# Shaping a nanobody against the toxin RelE

The nanobody covers a surface of the bacterial addiction module toxin RelE where helices lie beside a beta strand, mixing charged side chains with nonpolar ones.

Target sequence: MAGDPTAWTVEWHTTASGQRPLRTFLEGLAGRNREEAIALIELVGRWGNQLRPPRSKPLGGRLFESRGHDVRIFYTFRPGRRIVLLDGLVKKRDQIPHDVLALVRRYQSEAEATSAR

Starting nanobody: QVQLQESGGGLVQAGGSLKLSCTASGLTLSKHSTGWFRQIARKKREFVASISGGFGETNYLDSVKGRFIISRDDAKNTLYLQMNSLKPEDTAVYYCAALVPTLEEDIVIFDYYWGQGTQVTVSS

The predicted pose of the binder on its target:
Amino acid sequence: MAGDPTAWTVEWHTTASGQRPLRTFLEGLAGRNREEAIALIELVGRWGNQLRPPRSKPLGGRLFESRGHDVRIFYTFRPGRRIVLLDGLVKKRDQIPHDVLALVRRYQSEAEATSAR
Amino acid sequence: QVQLQESGGGLVQAGGSLKLSCTASGLTLSKHSTGWFRQIARKKREFVASISGGFGETNYLDSVKGRFIISRDDAKNTLYLQMNSLKPEDTAVYYCAALVPTLEEDIVIFDYYWGQGTQVTVSS
Repeated sequence: MAGDPTAWTVEWHTTASGQRPLRTFLEGLAGRNREEAIALIELVGRWGNQLRPPRSKPLGGRLFESRGHDVRIFYTFRPGRRIVLLDGLVKKRDQIPHDVLALVRRYQSEAEATSAR
Repeated sequence: QVQLQESGGGLVQAGGSLKLSCTASGLTLSKHSTGWFRQIARKKREFVASISGGFGETNYLDSVKGRFIISRDDAKNTLYLQMNSLKPEDTAVYYCAALVPTLEEDIVIFDYYWGQGTQVTVSS
């Protein structure tokens, strides 16, 4: 059934060094930004691949950006109805900085390699 | 302790209207995705309508779009479902639900808190 979050497994990406970038980002947030980030995680978990603009923007290569007013959360899909939360940022400009996007692409590649186990 | 209490159910003629209410304690509704589900006898509970936490965005089951309106009164911590143009197939027990994520070390667990349900019966 559409909108059933129990149909999706939502995970934090864990880097090779054991860091969880999105979780660390969330733990560093306060106030409206933290509430917005949690609301975006709920929407991603609830709707999964059915989440539509303006709350979700495809970035190509199965990378997605969940979009609040100020908060962005990057995520990707994995086999078995899994969602991996890669990283987040508080937007200062309209465009995502290229170095942030490159980092998020590396996190995505790491998440895809982990599932080979 | 999270508690959700529905009210407003009853018997109504086809074409009529009802407004359901759900009052919450132990949970601030505006900070969570909340909504209405219904269970028609001998069937699985189905999604009816939701309103997102933080953004206030609504979503509806296709068969109720244009007839049902979900809304929230943050001051009263109360969720509503205005049901118009009711049909016999809308007959069900309606449940208020709040989605609460638990942030575990490796995974986010999503669980619903549920009300007791309120019966809506639409006679032809």

All structures and outcomes here are computed predictions, untested by experiment. Numbering runs sequentially along each chain, not by an antibody scheme. Each design mutates the template, the best nanobody so far, and is compared with it.

## Design 1: Gly53His/Val108Thr

Gly53 in CDR2 grazes target Ala39. Val108 in CDR3 pairs its backbone with target Val10 and rests against Val10, Trp12 and Ile41. What do histidine and threonine do here?

Result: Predicted affinity is much lower, and no reliable pose emerges. Histidine may crowd the helix, while threonine may be too polar for its surroundings.

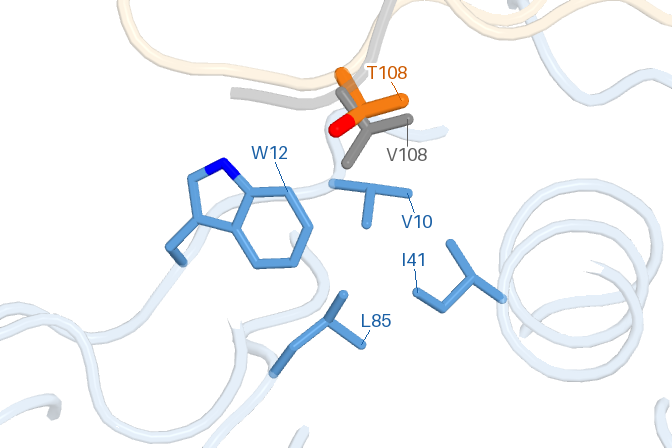
Val108Thr overlaid on the template's pose, with the old side chain gray, the new one orange, and target Val10, Trp12 and Ile41 blue. Each close-up shows one of several predicted models, with close polar atoms joined by dashes; the text goes by what most predictions agree on, which may be fewer bonds.

## Design 2: Val100Ala/Glu105Leu/Val108Ile

In CDR3, Val100 has no lasting contact, Glu105 forms a salt bridge with target Arg20, and Val108 lies along the target strand. How do these nonpolar replacements fare?

Result: Predicted affinity is about the same, so the template stays. Leu105 trades the bridge for a backbone hydrogen bond to target Trp12, and Ile108 keeps the strand pairing. The bridge seems dispensable.

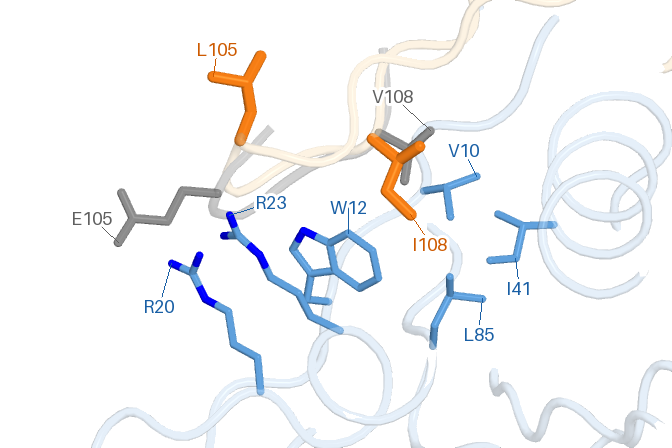
Val108Ile and Glu105Leu with target Val10, Trp12, Arg20 and Ile41.

## Design 3: Ser50Asp/Leu103Val/Phe110Trp

Ser50 in CDR2 brushes target Arg46 and Trp47. In CDR3, Leu103 meets target Trp12 and Arg23, while Phe110 covers Pro5, Val10, Ile41, Glu42 and Gly45. What follows from adding a charge and resizing these side chains?

Result: This is a poorer predicted binder. Asp50 bridges to target Arg46, but Val103 loses its backbone bond to Arg23 and Trp110 retains only Ile41 and Glu42. The lost contacts may outweigh the bridge.

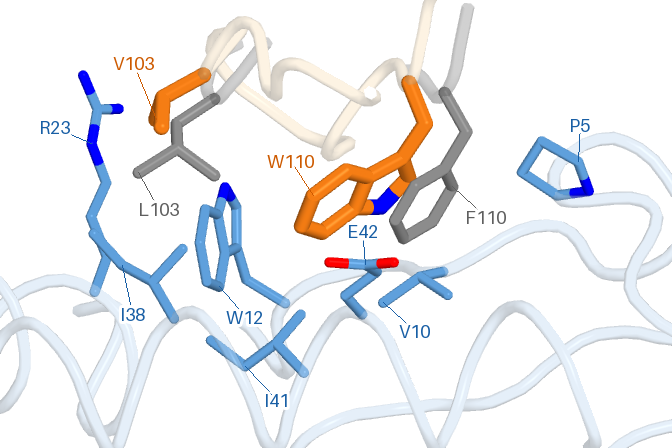
Phe110Trp and Leu103Val with target Val10, Trp12, Ile41 and Glu42.

## Design 4: Ser52Gly/Leu103Tyr

Ser52 in CDR2 just reaches target Leu43, and Leu103 leans on target Trp12. Do glycine and tyrosine suit these sites?

Result: Predicted affinity is lower. The pose is too uncertain for contacts to explain why.

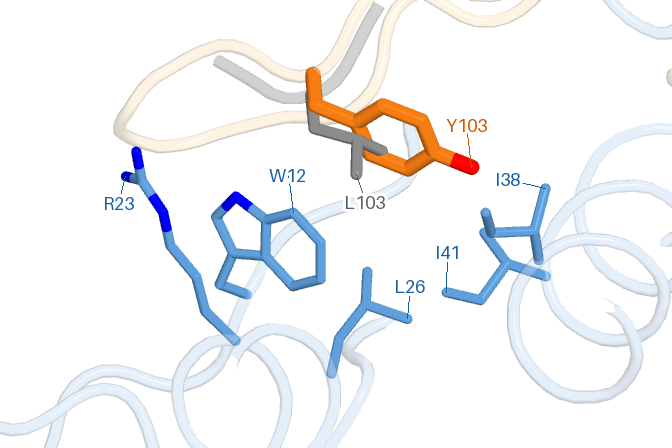
Leu103Tyr with target Trp12, Leu26, Ile38 and Ile41.

## Design 5: Leu103Phe/Glu104Gly/Glu105Leu

Leu103 touches target Trp12, Glu104's backbone bonds to target Trp12 and Arg23, and Glu105 pairs with Arg20. What if this CDR3 stretch takes a ring and sheds both acids?

Result: A predicted gain makes this the new template. Phe103 reaches target Leu26, Ile38 and Ile41 as well as Trp12, while Gly104 and Leu105 preserve the backbone bonds. Filling that hydrophobic pocket is the likeliest reason, though no mutation is tested alone.

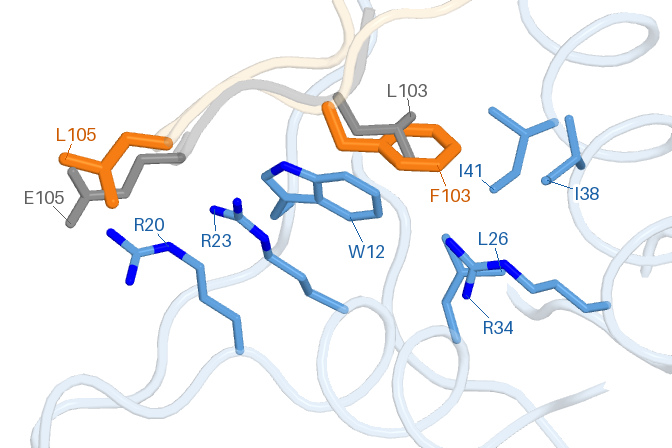
Leu103Phe and Glu105Leu with target Trp12, Arg20, Leu26, Ile38 and Ile41.

## Design 6: Gly54Phe/Ile107Leu

Gly54 in CDR2 has no regular partner, and Ile107 in CDR3 lies against target Glu11. What changes with phenylalanine and leucine?

Result: Predicted affinity is higher, and both mutations are kept. Phe54 spreads over target Arg32, Glu35, Glu36 and Ala39, while Leu107 stays on Glu11. The added packing probably helps, since even charged side chains offer carbon for a ring to rest on.

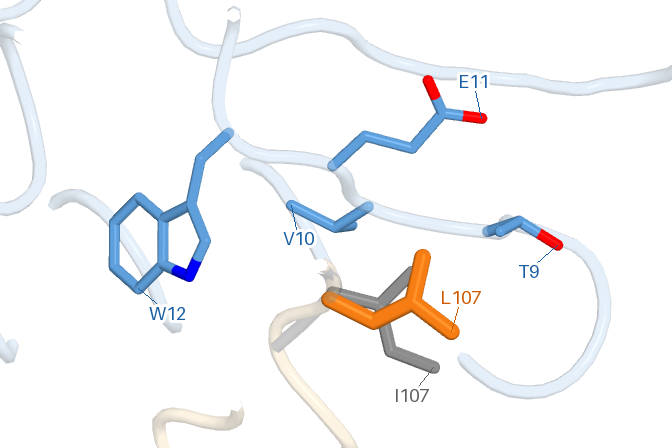
Ile107Leu with target Thr9, Val10, Glu11 and Trp12.

## Design 7: Gly53Ala/Leu99Gln/Tyr112Pro

Gly53 sits by target Ala39. In CDR3, Leu99 and Tyr112 both contact target Pro5 and Arg46. How does the interface respond?

Result: The predicted loss is large, with no dependable pose. Design 1 also replaces Gly53, suggesting little room there, but polar glutamine or backbone-constraining proline could equally be responsible.

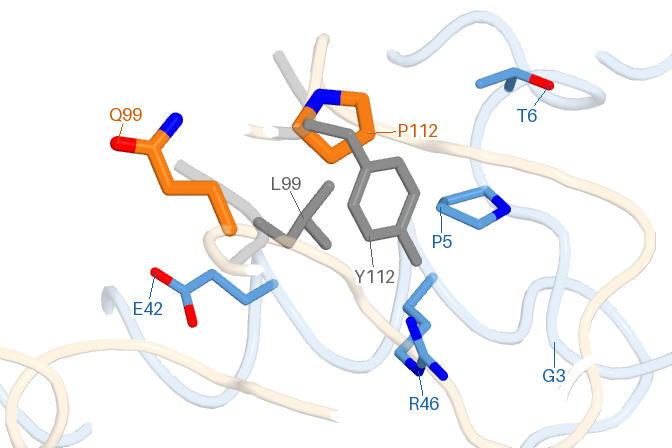
Tyr112Pro and Leu99Gln overlaid on the template's pose, with target Pro5, Glu42 and Arg46.

## Design 8: Phe54Val/Phe55Thr/Leu107Phe

Phe54 covers the target helix, and neighboring Phe55 nestles among target Glu36, Ala39, Leu40, Leu43, Arg55, Gly68 and His69. Leu107 touches target Glu11. What if aromatic bulk moves from CDR2 to CDR3?

Result: This is a much poorer predicted binder. Val54 keeps only target Glu35 and Thr55 makes no lasting contact. Phe107 adds target Thr9, apparently too little to offset the missing rings.

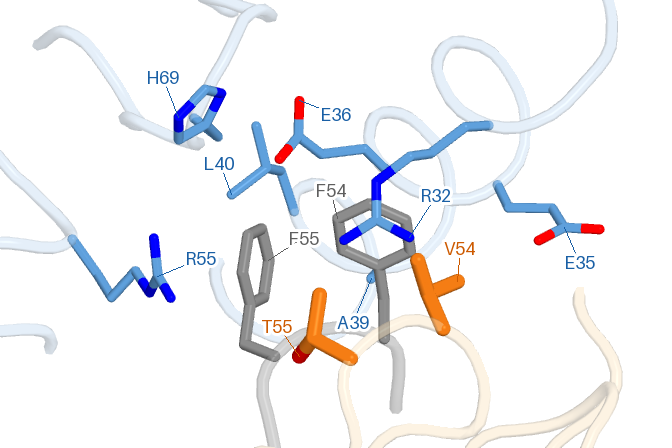
Phe55Thr and Phe54Val with target Glu35, Glu36, Ala39, Leu40 and Arg55.

## Design 9: Gly104Asp/Asp106Ile

Both residues bond to target Trp12 through their backbones, and Asp106 also bridges to target Arg20. Does relocating the acid matter?

Result: Predicted affinity barely moves, and the template stands. The bridge disappears but the backbone bonds persist, suggesting that the main chain matters most here.

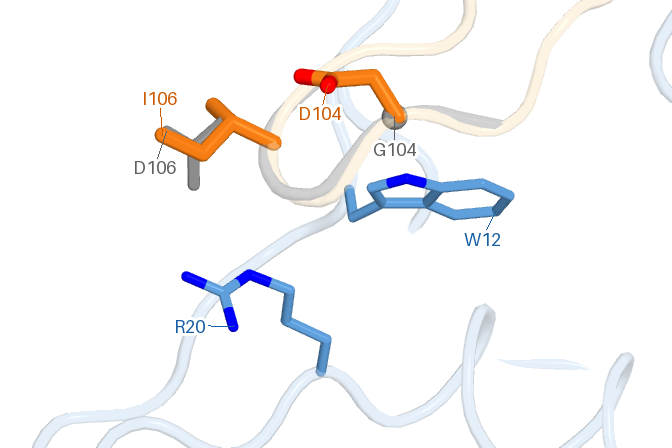
Asp106Ile and Gly104Asp with target Trp12 and Arg20.

## Design 10: Phe54Tyr/Leu105Phe/Tyr112Gly

Phe54 lies on the target helix, Leu105 on target Arg20, and Tyr112 against target Pro5 and Arg46. What comes of enlarging the first two and stripping the third?

Result: The design shows a predicted loss. Tyr54 hydrogen-bonds to target Glu36 but leaves Arg32, Phe105 stays on Arg20, and Gly112 loses both partners. Reduced packing at 54 or 112 could explain it.

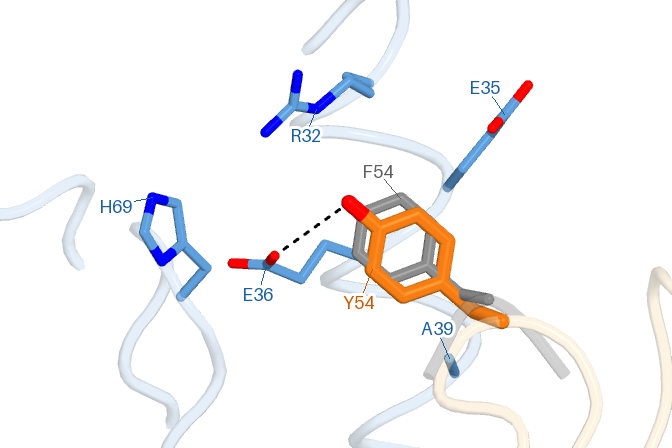
Phe54Tyr with target Arg32, Glu35, Glu36 and Ala39.

## Design 11: Phe54His/Leu99Ile

Phe54 reaches from target Arg32 to Ala39, while Leu99 touches target Pro5 and Arg46. How do a polar ring and a leucine isomer compare?

Result: Predicted affinity is essentially unchanged, and neither mutation is kept. His54 exchanges target Arg32 for a hydrogen bond to Glu36, and Ile99 retains only Arg46. A compact ring seems sufficient at 54.

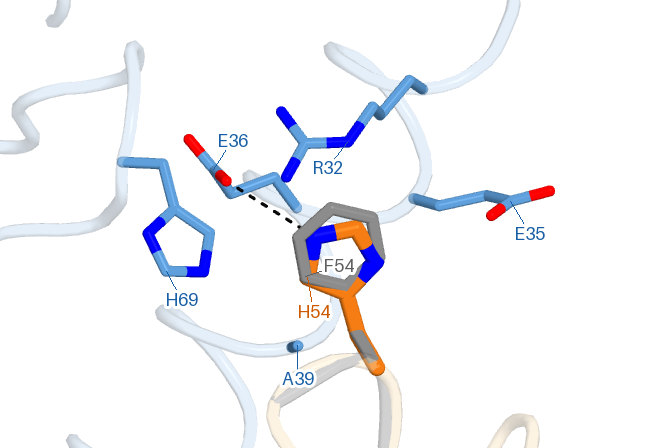
Phe54His with target Arg32, Glu35, Glu36 and Ala39.

## Design 12: Phe54Trp/Gly104His/Leu105Val

Phe54 rests on the target helix, Gly104 bonds to target Trp12 and Arg23, and Leu105 lies along Arg20. What does resizing all three do?

Result: Predicted affinity is lower. Trp54 keeps the helix contacts and adds a bond to target Glu36, and His104 keeps its backbone bonds. Val105 no longer packs against target Arg20, but neither does Leu105 in the neutral Design 2, so the cause is unclear.

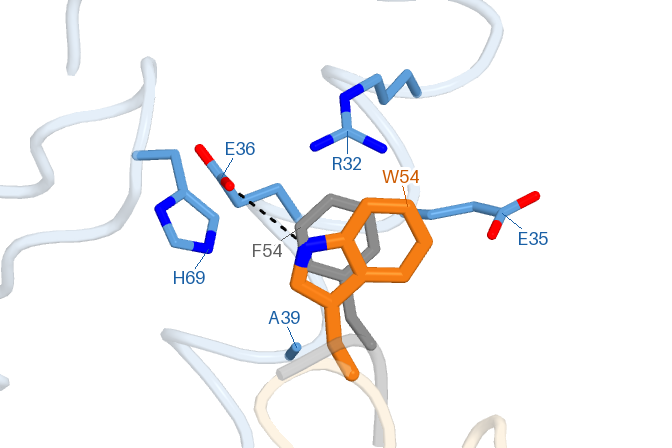
Phe54Trp with target Arg32, Glu35, Glu36 and Ala39.

## Design 13: Ser52Pro/Phe55Tyr/Phe110Leu

Ser52 skims target Leu43, Phe55 sits between the target's helix and loops, and Phe110 covers target Val10, Ile41, Glu42 and Gly45. How do proline, tyrosine and leucine fare?

Result: They give a poorer predicted binder. Tyr55 gains hydrogen bonds to target Glu36 and His69, but Pro52 loses contact and Leu110 keeps only Gly45. Binder Glu57 also loses its bridge to target Arg55. These losses plausibly outweigh the new bonds.

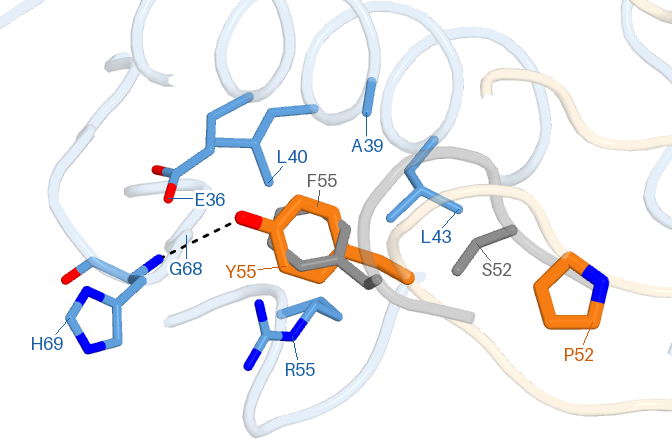
Phe55Tyr and Ser52Pro with target Glu36, Leu43, Arg55 and His69.

## Design 14: Ser50Gly/Phe55Leu/Asp106Asn

Ser50 lies near target Arg46, Phe55 spans target Leu43 and His69, and Asp106 pairs with Arg20. What happens with less bulk and less charge?

Result: There is a predicted loss. Gly50 has no steady partner, Leu55 reaches only target Ala39, Leu40 and Arg55, and Asn106 hydrogen-bonds to Arg20. Since Design 9 tolerates losing that salt bridge, the missing ring is the likelier cause.

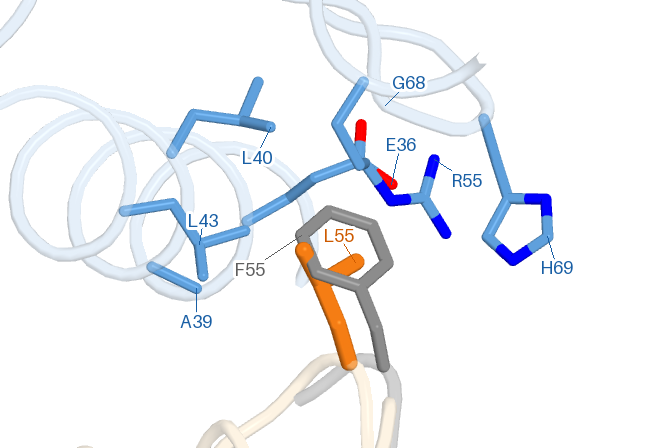
Phe55Leu with target Ala39, Leu40, Leu43, Arg55 and His69.

## Design 15: Ser50Asp/Leu107Asn/Phe110Trp

Ser50 grazes target Arg46, Leu107 meets target Glu11, and Phe110 spans the target's strand and helix. How do two mutations from Design 3 behave in new company?

Result: Predicted affinity holds roughly level, leaving the template in place. Asp50 bridges to target Arg46, Asn107 stays on Glu11, and Trp110 keeps its packing while bonding to target Trp8's backbone. This hints that Leu103Val hurts Design 3, although the templates differ.

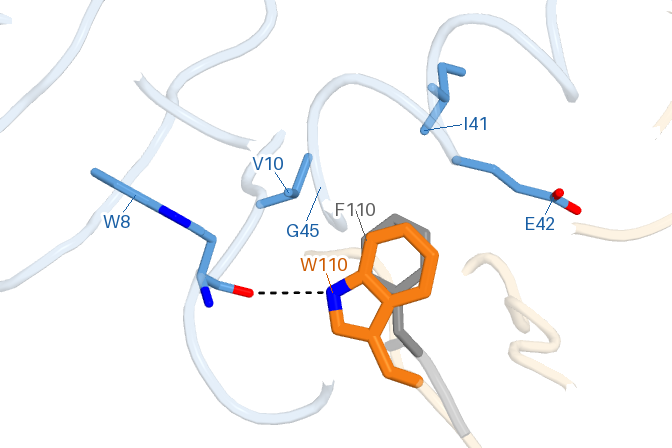
Phe110Trp with target Trp8, Val10, Ile41, Glu42 and Gly45.

## Design 16: Ser52Thr/Pro101Val/Tyr112Phe

Ser52 brushes target Leu43, Pro101 in CDR3 rests on target Glu42, and Tyr112 touches Pro5 and hydrogen-bonds to Arg46. What do these similarly sized replacements bring?

Result: This better predicted binder becomes the template. The new residues keep the same partners, except that Phe112 loses target Arg46. Binder Ser33 and Ser50 gain hydrogen bonds to target Glu42 and Arg46, respectively, so a subtle resettling may explain the gain.

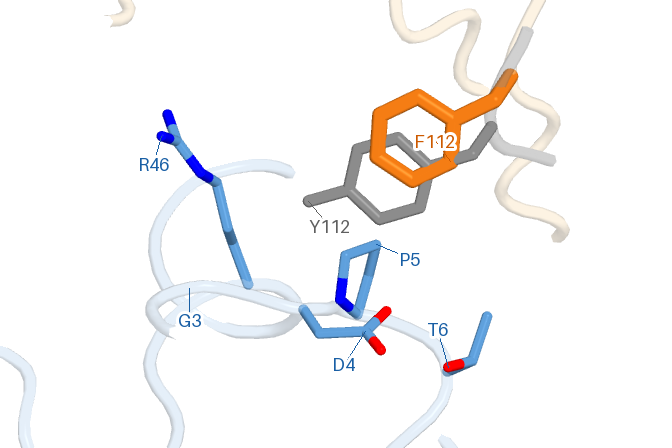
Tyr112Phe with target Asp4, Pro5 and Arg46.

## Design 17: Phe54Glu/Val108Met/Phe112Trp

Phe54 lies over target Glu35 and Glu36, Val108 against target Val10, Trp12 and Ile41, and Phe112 on Pro5. What do an acid and two larger side chains do?

Result: Predicted affinity is far lower, and the pose shifts. Glu54 sits near target Glu35 and is probably repelled. Met108 loses packing against target Val10 and Trp112 leaves Pro5, which may also contribute.

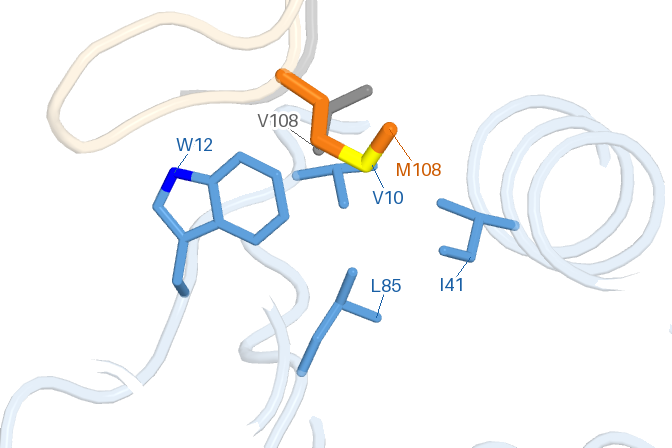
Val108Met with target Val10, Trp12, Ile41 and Leu85.

## What RelE wants from a binder

Design 16 is the best overall, with a confidently modelled interface and much higher predicted affinity than the start. It carries Ser52Thr/Gly54Phe/Pro101Val/Leu103Phe/Glu104Gly/Glu105Leu/Ile107Leu/Tyr112Phe.

Final nanobody: QVQLQESGGGLVQAGGSLKLSCTASGLTLSKHSTGWFRQIARKKREFVASITGFFGETNYLDSVKGRFIISRDDAKNTLYLQMNSLKPEDTAVYYCAALVVTFGLDLVIFDFYWGQGTQVTVSS

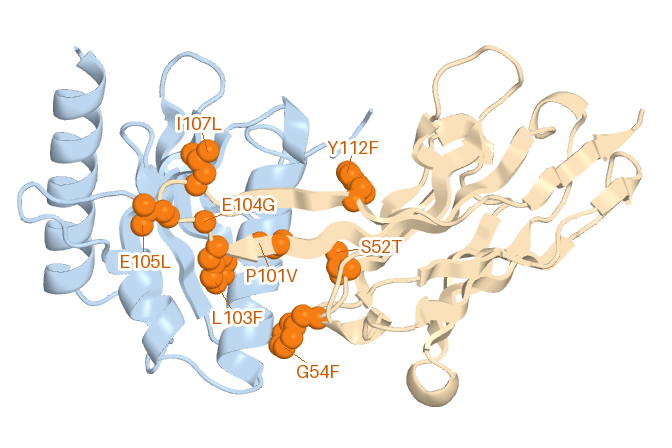
The final complex, with the target pale blue, the binder pale orange and side chains that differ from the start as orange spheres.

The predictions favor aromatic packing from two loops. In CDR2, a compact ring at 54 covers the target helix, with phenylalanine at 55 beside it. In CDR3, Phe103, a branched nonpolar residue at 108 and an aromatic at 110 cover the patch around target Val10, Trp12 and Ile41, while Phe112 rests on Pro5. Backbone hydrogen bonds from binder positions 104 to 106 and 108 appear more important than either single salt bridge to target Arg20.

The predictions argue against replacing binder Gly53, putting an acid at 54, or removing the rings at 54, 55, 110 and 112. Because every design changes several residues, each of these preferences remains an inference.